The target is a bacterial ATP-binding protein, or possibly one domain of it.

Target sequence: MKTMQKNKAKTYRIQISAATENLEIIRGFIQDIARQAGFTTEQIDQIKLAVDEACTNAIKHAYSYDASKTIDLKIDLDSEKMEIVVTDYGPGFDPQKLDQPDINKNAKKAKPGGLGIHLMKTLMDTVNFKIIPGQKTEVHLIKYRTPETQR

Starting minibinder: NKEELIRLIDEIEKYYNEDDFDKAEEAYQEFKKEAGKLFASVEMEGATSEEEKHDLFEARLYLLNNMKKLL

Predicted starting complex, target first:
């Protein structure tokens, strides 16, 4: 196995049940690791709120509050940034249904939290979605550190 | 049983503070078994060196101590 880069790159994998009370646990965890990594209080609050929104989307829209379901978080932390991938295994979005005329079910689909996606993009430096219909949705969130003052 | 979960978290922290990562791991696995679906787990990729195990258990204890506040 190759020697890992020594910029303190770390990858954490967290599995939680999709229970609303677990959001508090995740926020606290984010608080602890981000403070240890030297993020500012403002940045930490932004990260926590964005992760809350991503997890809430999984609990509410993917799982319909079924707490027997699982949310995966992958956190990659290095000297420059924190990247968080929130994954749910709900039904997702099926692009094939967009190509059909009877897909006028757009009135039947709950609109995604458009304000929630906007909020995440306001709080984080990068927000990307990867959707594999019928399998999973990943929300990729990146926050860069504030550089230390130049000396 | 919430008391048992709290006891196991304290035991993990004790062994972590003693740098006994083998016993910390055993207690962590017992915690996961006792917790069931209450809360899952934290793993780190490449946690094979003593320094990496220290970092792993530091992260686990962040999660577990936040969980303890809810117990």
């Amino acid at each position: 196995m190759k020697t890992m880069q020594k910029n303190k790159a770390k990858t954490y994998r967290i599995q939680i049940s999709a229970a609303t009370e677990n959001l508090e646990i995740i926020r606290g965890f984010i608080q602890d690791i981000a403070r240890q990594a030297g993020f500012t209080t403002e940045q930490i609050d932004q990260i926590k709120l964005a992760v809350d929104e991503a997890c809430t989307n999984a609990i509410k829209h993917a799982y319909s509050y079924d707490a027997s379901k699982t949310i995966d978080l992958k956190i990659d932390l290095d000297s420059e940034k924190m990247e968080i991938v929130v994954t749910d295994y709900g039904p997702g979005f099926d692009p094939q249904k967009l190509d059909q005329p009877d897909i006028n079910k757009n009135a039947k689909k709950a609109k995604p939290g458009g304000l929630g996606i906007h909020l995440m993009k306001t709080l984080m430096d990068t927000v990307n979605f990867k959707i594999i219909p019928g399998q999973k949705t990943e929300v990729h969130l990146i926050k860069y550190r504030t550089p230390e003052t130049q000396r | 049983n919430k008391e048992e979960l709290i006891r196991l978290i304290d035991e993990i922290e004790k062994y972590y503070n003693e740098d006994d990562f083998d016993k910390a791991e055993e207690a962590y696995q017992e915690f996961k078994k006792e917790a069931g679906k209450l809360f899952a787990s934290v793993e780190m990729e490449g946690a094979t060196s003593e320094e990496e195990k220290h970092d792993l258990f530091e992260a686990r204890l962040y999660l577990l101590n936040n969980m303890k506040k809810l117990l």

All structures and outcomes here come from computation, and none has been measured in an experiment.

## Step 1: V42L

V42, on the binder's strand, rests against the target's Y12 and I14. What happens with V42L?

The predicted effect is positive, and the edit joins the running best. Leucine keeps both neighbors and also reaches the target's F29. The longer side chain probably fills more of the hydrophobic space between the target's strand and helix.

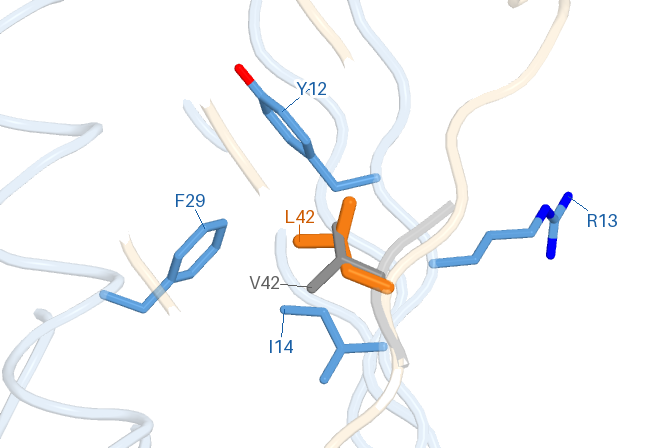
V42L beside target Y12, R13, I14 and F29, with the old side chain gray, the new one orange and target residues blue. Dashes in these pictures mark polar contacts in a single prediction; the description keeps to bonds found in a majority of the models.

## Step 2: A40P

Just before that strand, loop residue A40 touches the target's I16. Does A40P help?

It scores above the running best and is kept. Proline touches the target's N22 and I25 as well as I16, though binder Y62 loses a hydrogen bond to target Q36. The ring adds nonpolar surface and may also steady the loop.

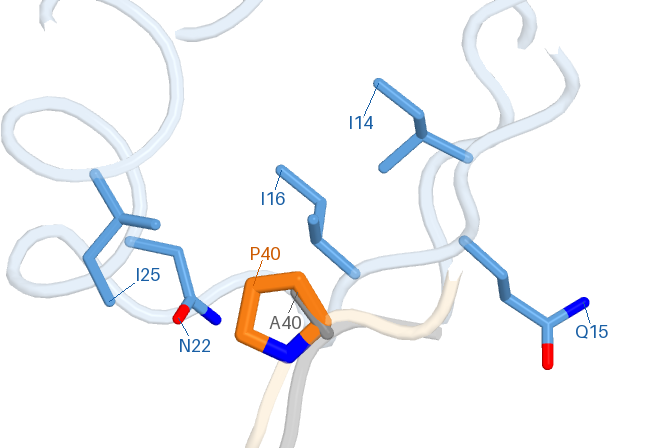
A40P with target I14, Q15, I16, N22 and I25.

## Step 3: N66H

N66, in the binder's third helix, lies against target I25 and G28 and hydrogen-bonds to D32. Can N66H do that job?

The design scores far below the running best. In this model, histidine only grazes G28 and loses I25 and D32, and several contacts elsewhere disappear. The ring seems poorly seated here, though one model cannot rule out histidine in general.

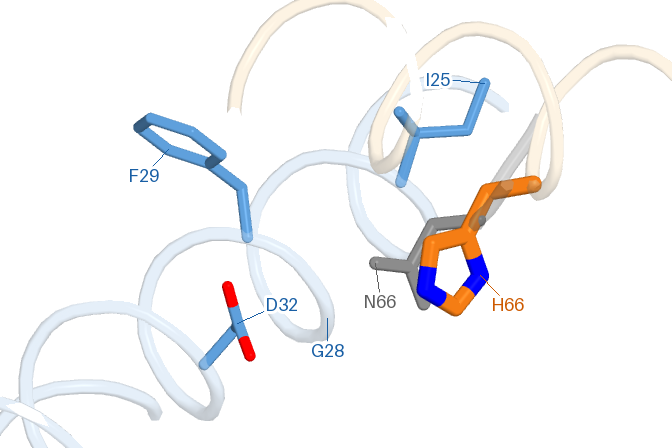
N66H with target I25, G28, F29 and D32.

## Step 4: L70Y

Near the end of the same helix, L70 contacts target E24 and I25. How does L70Y fare?

The predicted effect is strongly negative. Tyrosine reaches E21 and hydrogen-bonds to E24 but leaves I25, as does the binder's P40. The large ring may disturb packing around I25 more than its new bond can repay.

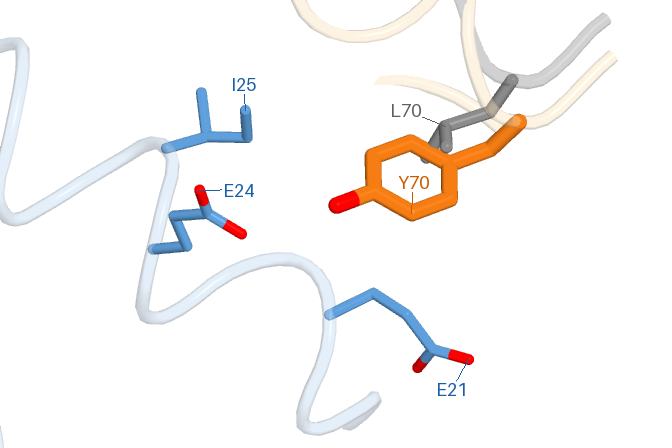
L70Y with target E21, E24 and I25, the old binder overlaid on the new pose.

## Step 5: D19G

Binder D19 sits in a loop with no stable target contact. Does D19G matter?

The prediction is essentially unchanged, so aspartate stays. Glycine makes no steady contact either, and the loop appears to tolerate its flexibility.

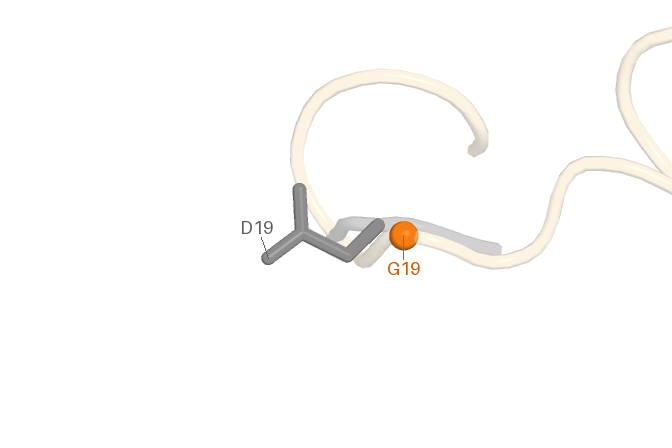
D19G, with no target residue near enough to show.

## Step 6: E4I

E4, in the binder's first helix, also has no lasting contact with the target. What does E4I do?

It lands far below the running best. Isoleucine stays clear of the target too, and the only contact lost is a hydrogen bond from binder E58 to target Q36. The contacts do not explain so large a drop.

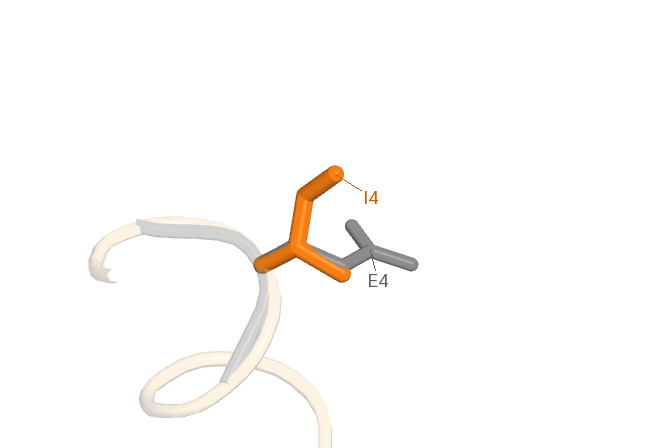
E4I, with the old binder overlaid on the new pose and no target residue near enough to show.

## Step 7: K37R

The binder's loop residue K37 just brushes target S17. Does K37R change anything?

The predicted effect is neutral, and lysine remains. Arginine carries the same charge and makes the same glancing contact, while gains and losses elsewhere seem to cancel.

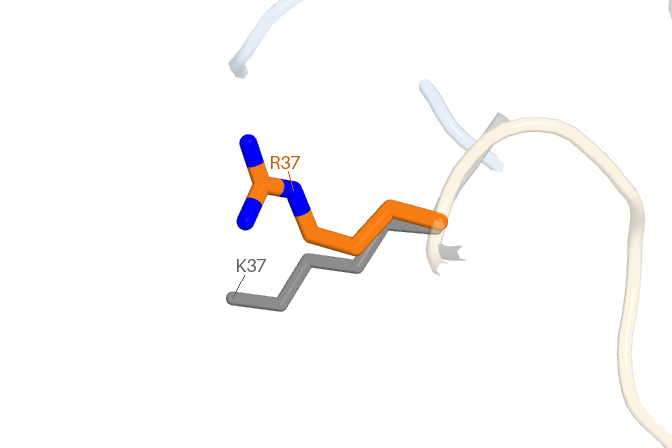
K37R, with no target residue near enough to show.

## Step 8: Y62Q

Y62, in the binder's third helix, lies across target F29, D32 and I33. What follows from Y62Q?

The two designs score about level, and tyrosine is retained. Glutamine gives up I33, keeps F29 and D32, and hydrogen-bonds to Q36. That polar contact may make up for the lost ring.

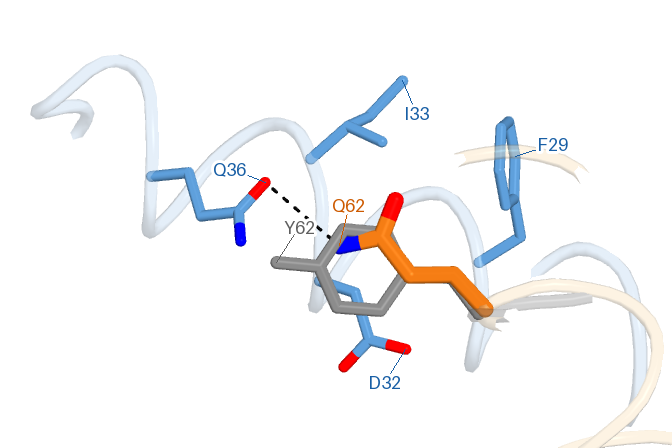
Y62Q with target F29, D32, I33 and Q36.

## Step 9: E45I

Just past the binder's strand, E45 touches target T11, hydrogen-bonds to it backbone to backbone, and forms a salt bridge with R13. How does E45I compare?

It scores below the running best. Isoleucine leans on T11 and R13, but both the salt bridge and the backbone bond are gone. Nonpolar contact is apparently a poor substitute at this end of the strand pairing.

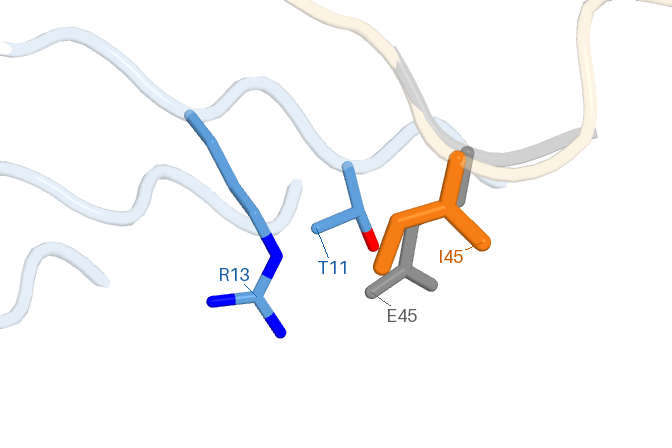
E45I with target T11 and R13.

## Step 10: M67I/L70Q

In the binder's third helix, M67 touches target I25, and L70 touches both E24 and I25. What comes of M67I/L70Q?

The predicted effect is positive, and both edits carry forward. Both new side chains contact I25. Binder F39 joins them there as L63 leaves, binder K37 hydrogen-bonds to the backbone of target S68, and binder D55 forms a salt bridge with target K10. The packing around I25 may have settled into a better arrangement, but neither edit can be credited alone.

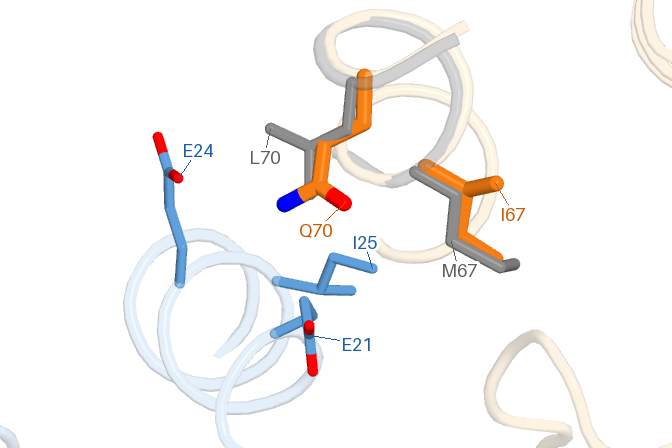
M67I/L70Q with target E21, E24 and I25.

## Step 11: L38F/L63Y

The binder's loop residue L38 grazes target N22, while its helix residue L63 sits against F29. Is there room for L38F/L63Y?

The pair falls far below the running best. The rings find no new partners, while binder F39 loses target I25, P40 loses N22, and K37 loses its bond to S68. Added bulk may displace the loop, though either edit could be responsible.

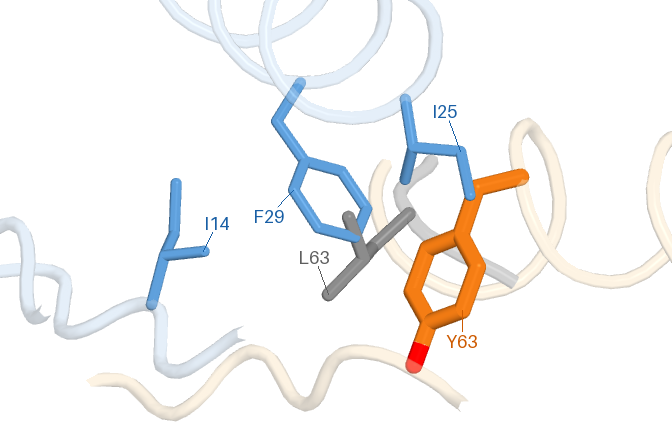
L63Y with target I14, I25 and F29.

## Step 12: E43K

Binder E43 pairs with target R13 through a backbone hydrogen bond. With the backbone making that contact, what does E43K do?

The predicted effect is large and negative. The bond to R13 survives, but binder E45 loses its backbone bond and packing with T11. Placing a positive charge beside arginine plausibly loosens this end of the pairing.

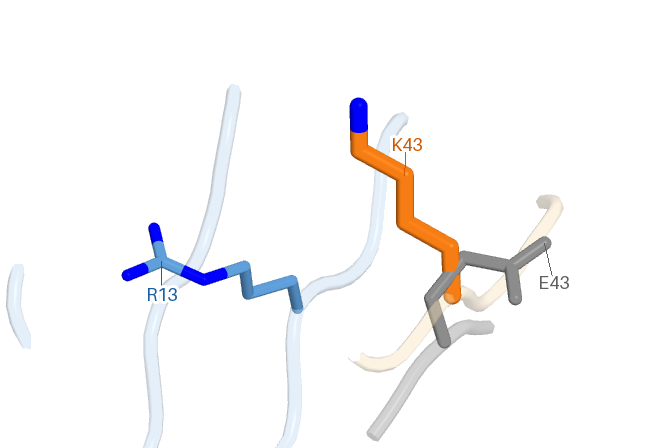
E43K with target R13.

## Step 13: L42I

Binder L42 sits among target Y12, I14 and F29. Does L42I, which moves the side chain's branch point, make a difference?

There is no clear predicted change, so leucine stays. Isoleucine reaches the same residues, suggesting that size and hydrophobicity count for more here than exact shape.

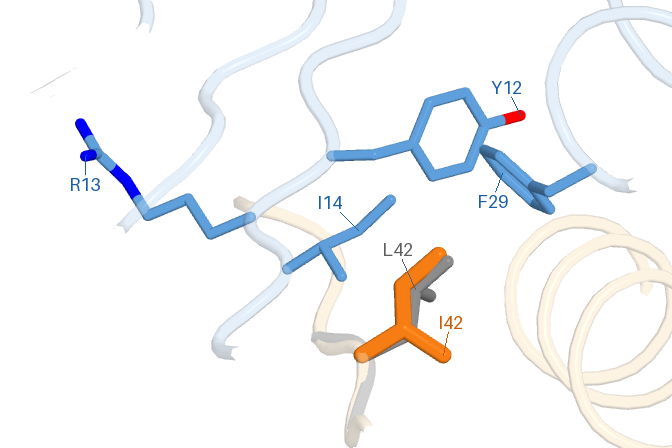
L42I with target Y12, R13, I14 and F29.

## Step 14: E52D/N66H

In the binder's third helix, E52 forms a salt bridge with target K8, and N66 touches I25 and G28 while bonding to D32. How does E52D/N66H turn out?

It scores on a par with the running best and is not adopted. Aspartate keeps the salt bridge. This time histidine holds on to I25, G28 and D32 and adds a hydrogen bond to the G28 backbone. So histidine can fit, but whether E52D or the edits from step 10 account for the contrast with step 3 is unclear.

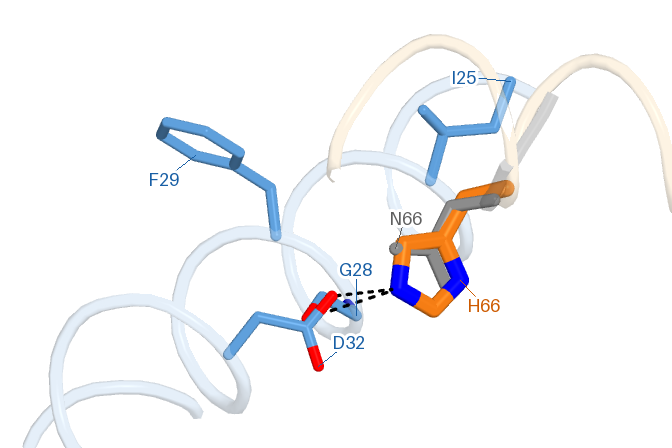
N66H with target I25, G28, F29 and D32.

## Step 15: E58L

E58, also in the binder's third helix, makes only faint contact with target Q36. What about E58L?

The predicted effect is negligible, and glutamate is kept. Leucine meets the target's M1, T3 and M4, and other binder residues pick up its K2. These contacts involve the very start of the target chain, which may be too mobile to offer much.

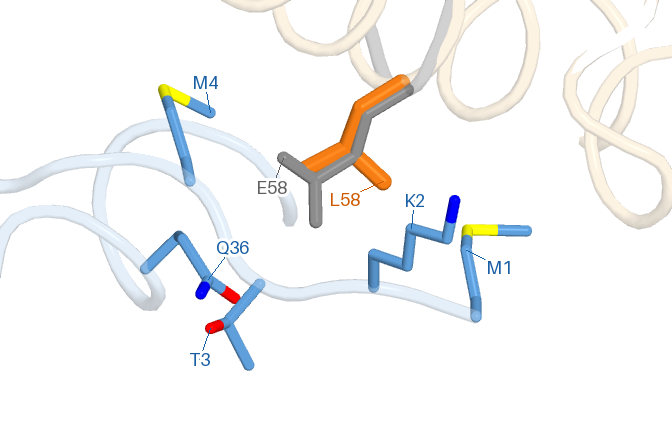
E58L with target M1, K2, T3, M4 and Q36.

## Step 16: N66A

Binder N66 still contacts target I25 and G28 and hydrogen-bonds to D32. What happens when N66A trims it to a methyl group?

The design scores about the same, leaving the running best in place. Alanine keeps I25 and G28 without bonding to D32, so that bond looks dispensable. The versions that hold up at this position all stay against I25 and G28.

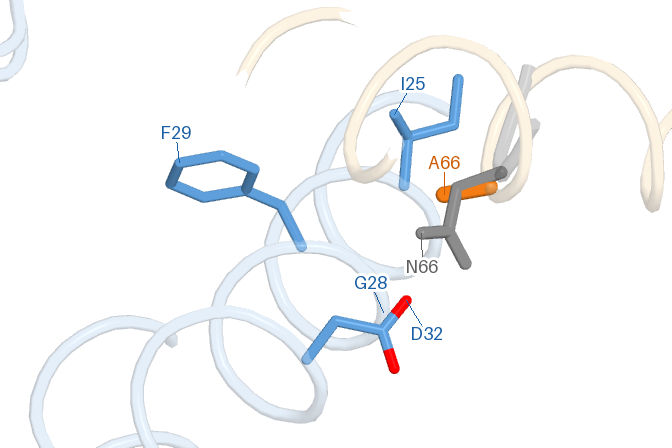
N66A with target I25, G28, F29 and D32.

## What this target wants

The best design overall comes from step 10 and carries A40P/V42L/M67I/L70Q. It scores far above the start, with a confidently predicted interface.

Final minibinder: NKEELIRLIDEIEKYYNEDDFDKAEEAYQEFKKEAGKLFPSLEMEGATSEEEKHDLFEARLYLLNNIKKQL

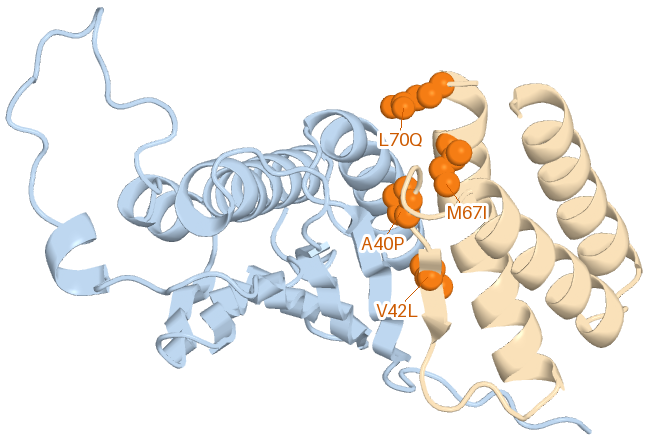
The final complex, with the target pale blue, the binder pale orange and side chains that differ from the start as orange spheres.

The predictions favor a binder that pairs a strand with the target's and covers the neighboring hydrophobic surface. Binder S41, E43 and E45 make backbone bonds to target Q15, R13 and T11. Glutamate is preferred to lysine at 43 and to isoleucine at 45, probably because target R13 is close by.

For the hydrophobic surface, the models favor proline at binder position 40, against target I16 and I25, and leucine or isoleucine at 42, reaching Y12, I14 and F29. Binder A59 and L63 also cover target F29, and the I67/Q70 combination suits target I25. There is more freedom at 62, which accepts tyrosine or glutamine, and at 66, where asparagine or alanine serves and histidine depends on context.

Beyond the unfavorable swaps at 43 and 45, the predictions argue against tyrosine at 70, the L38F/L63Y pair and, for unclear reasons, isoleucine at 4. Extra contact with the start of the target chain brings no predicted gain.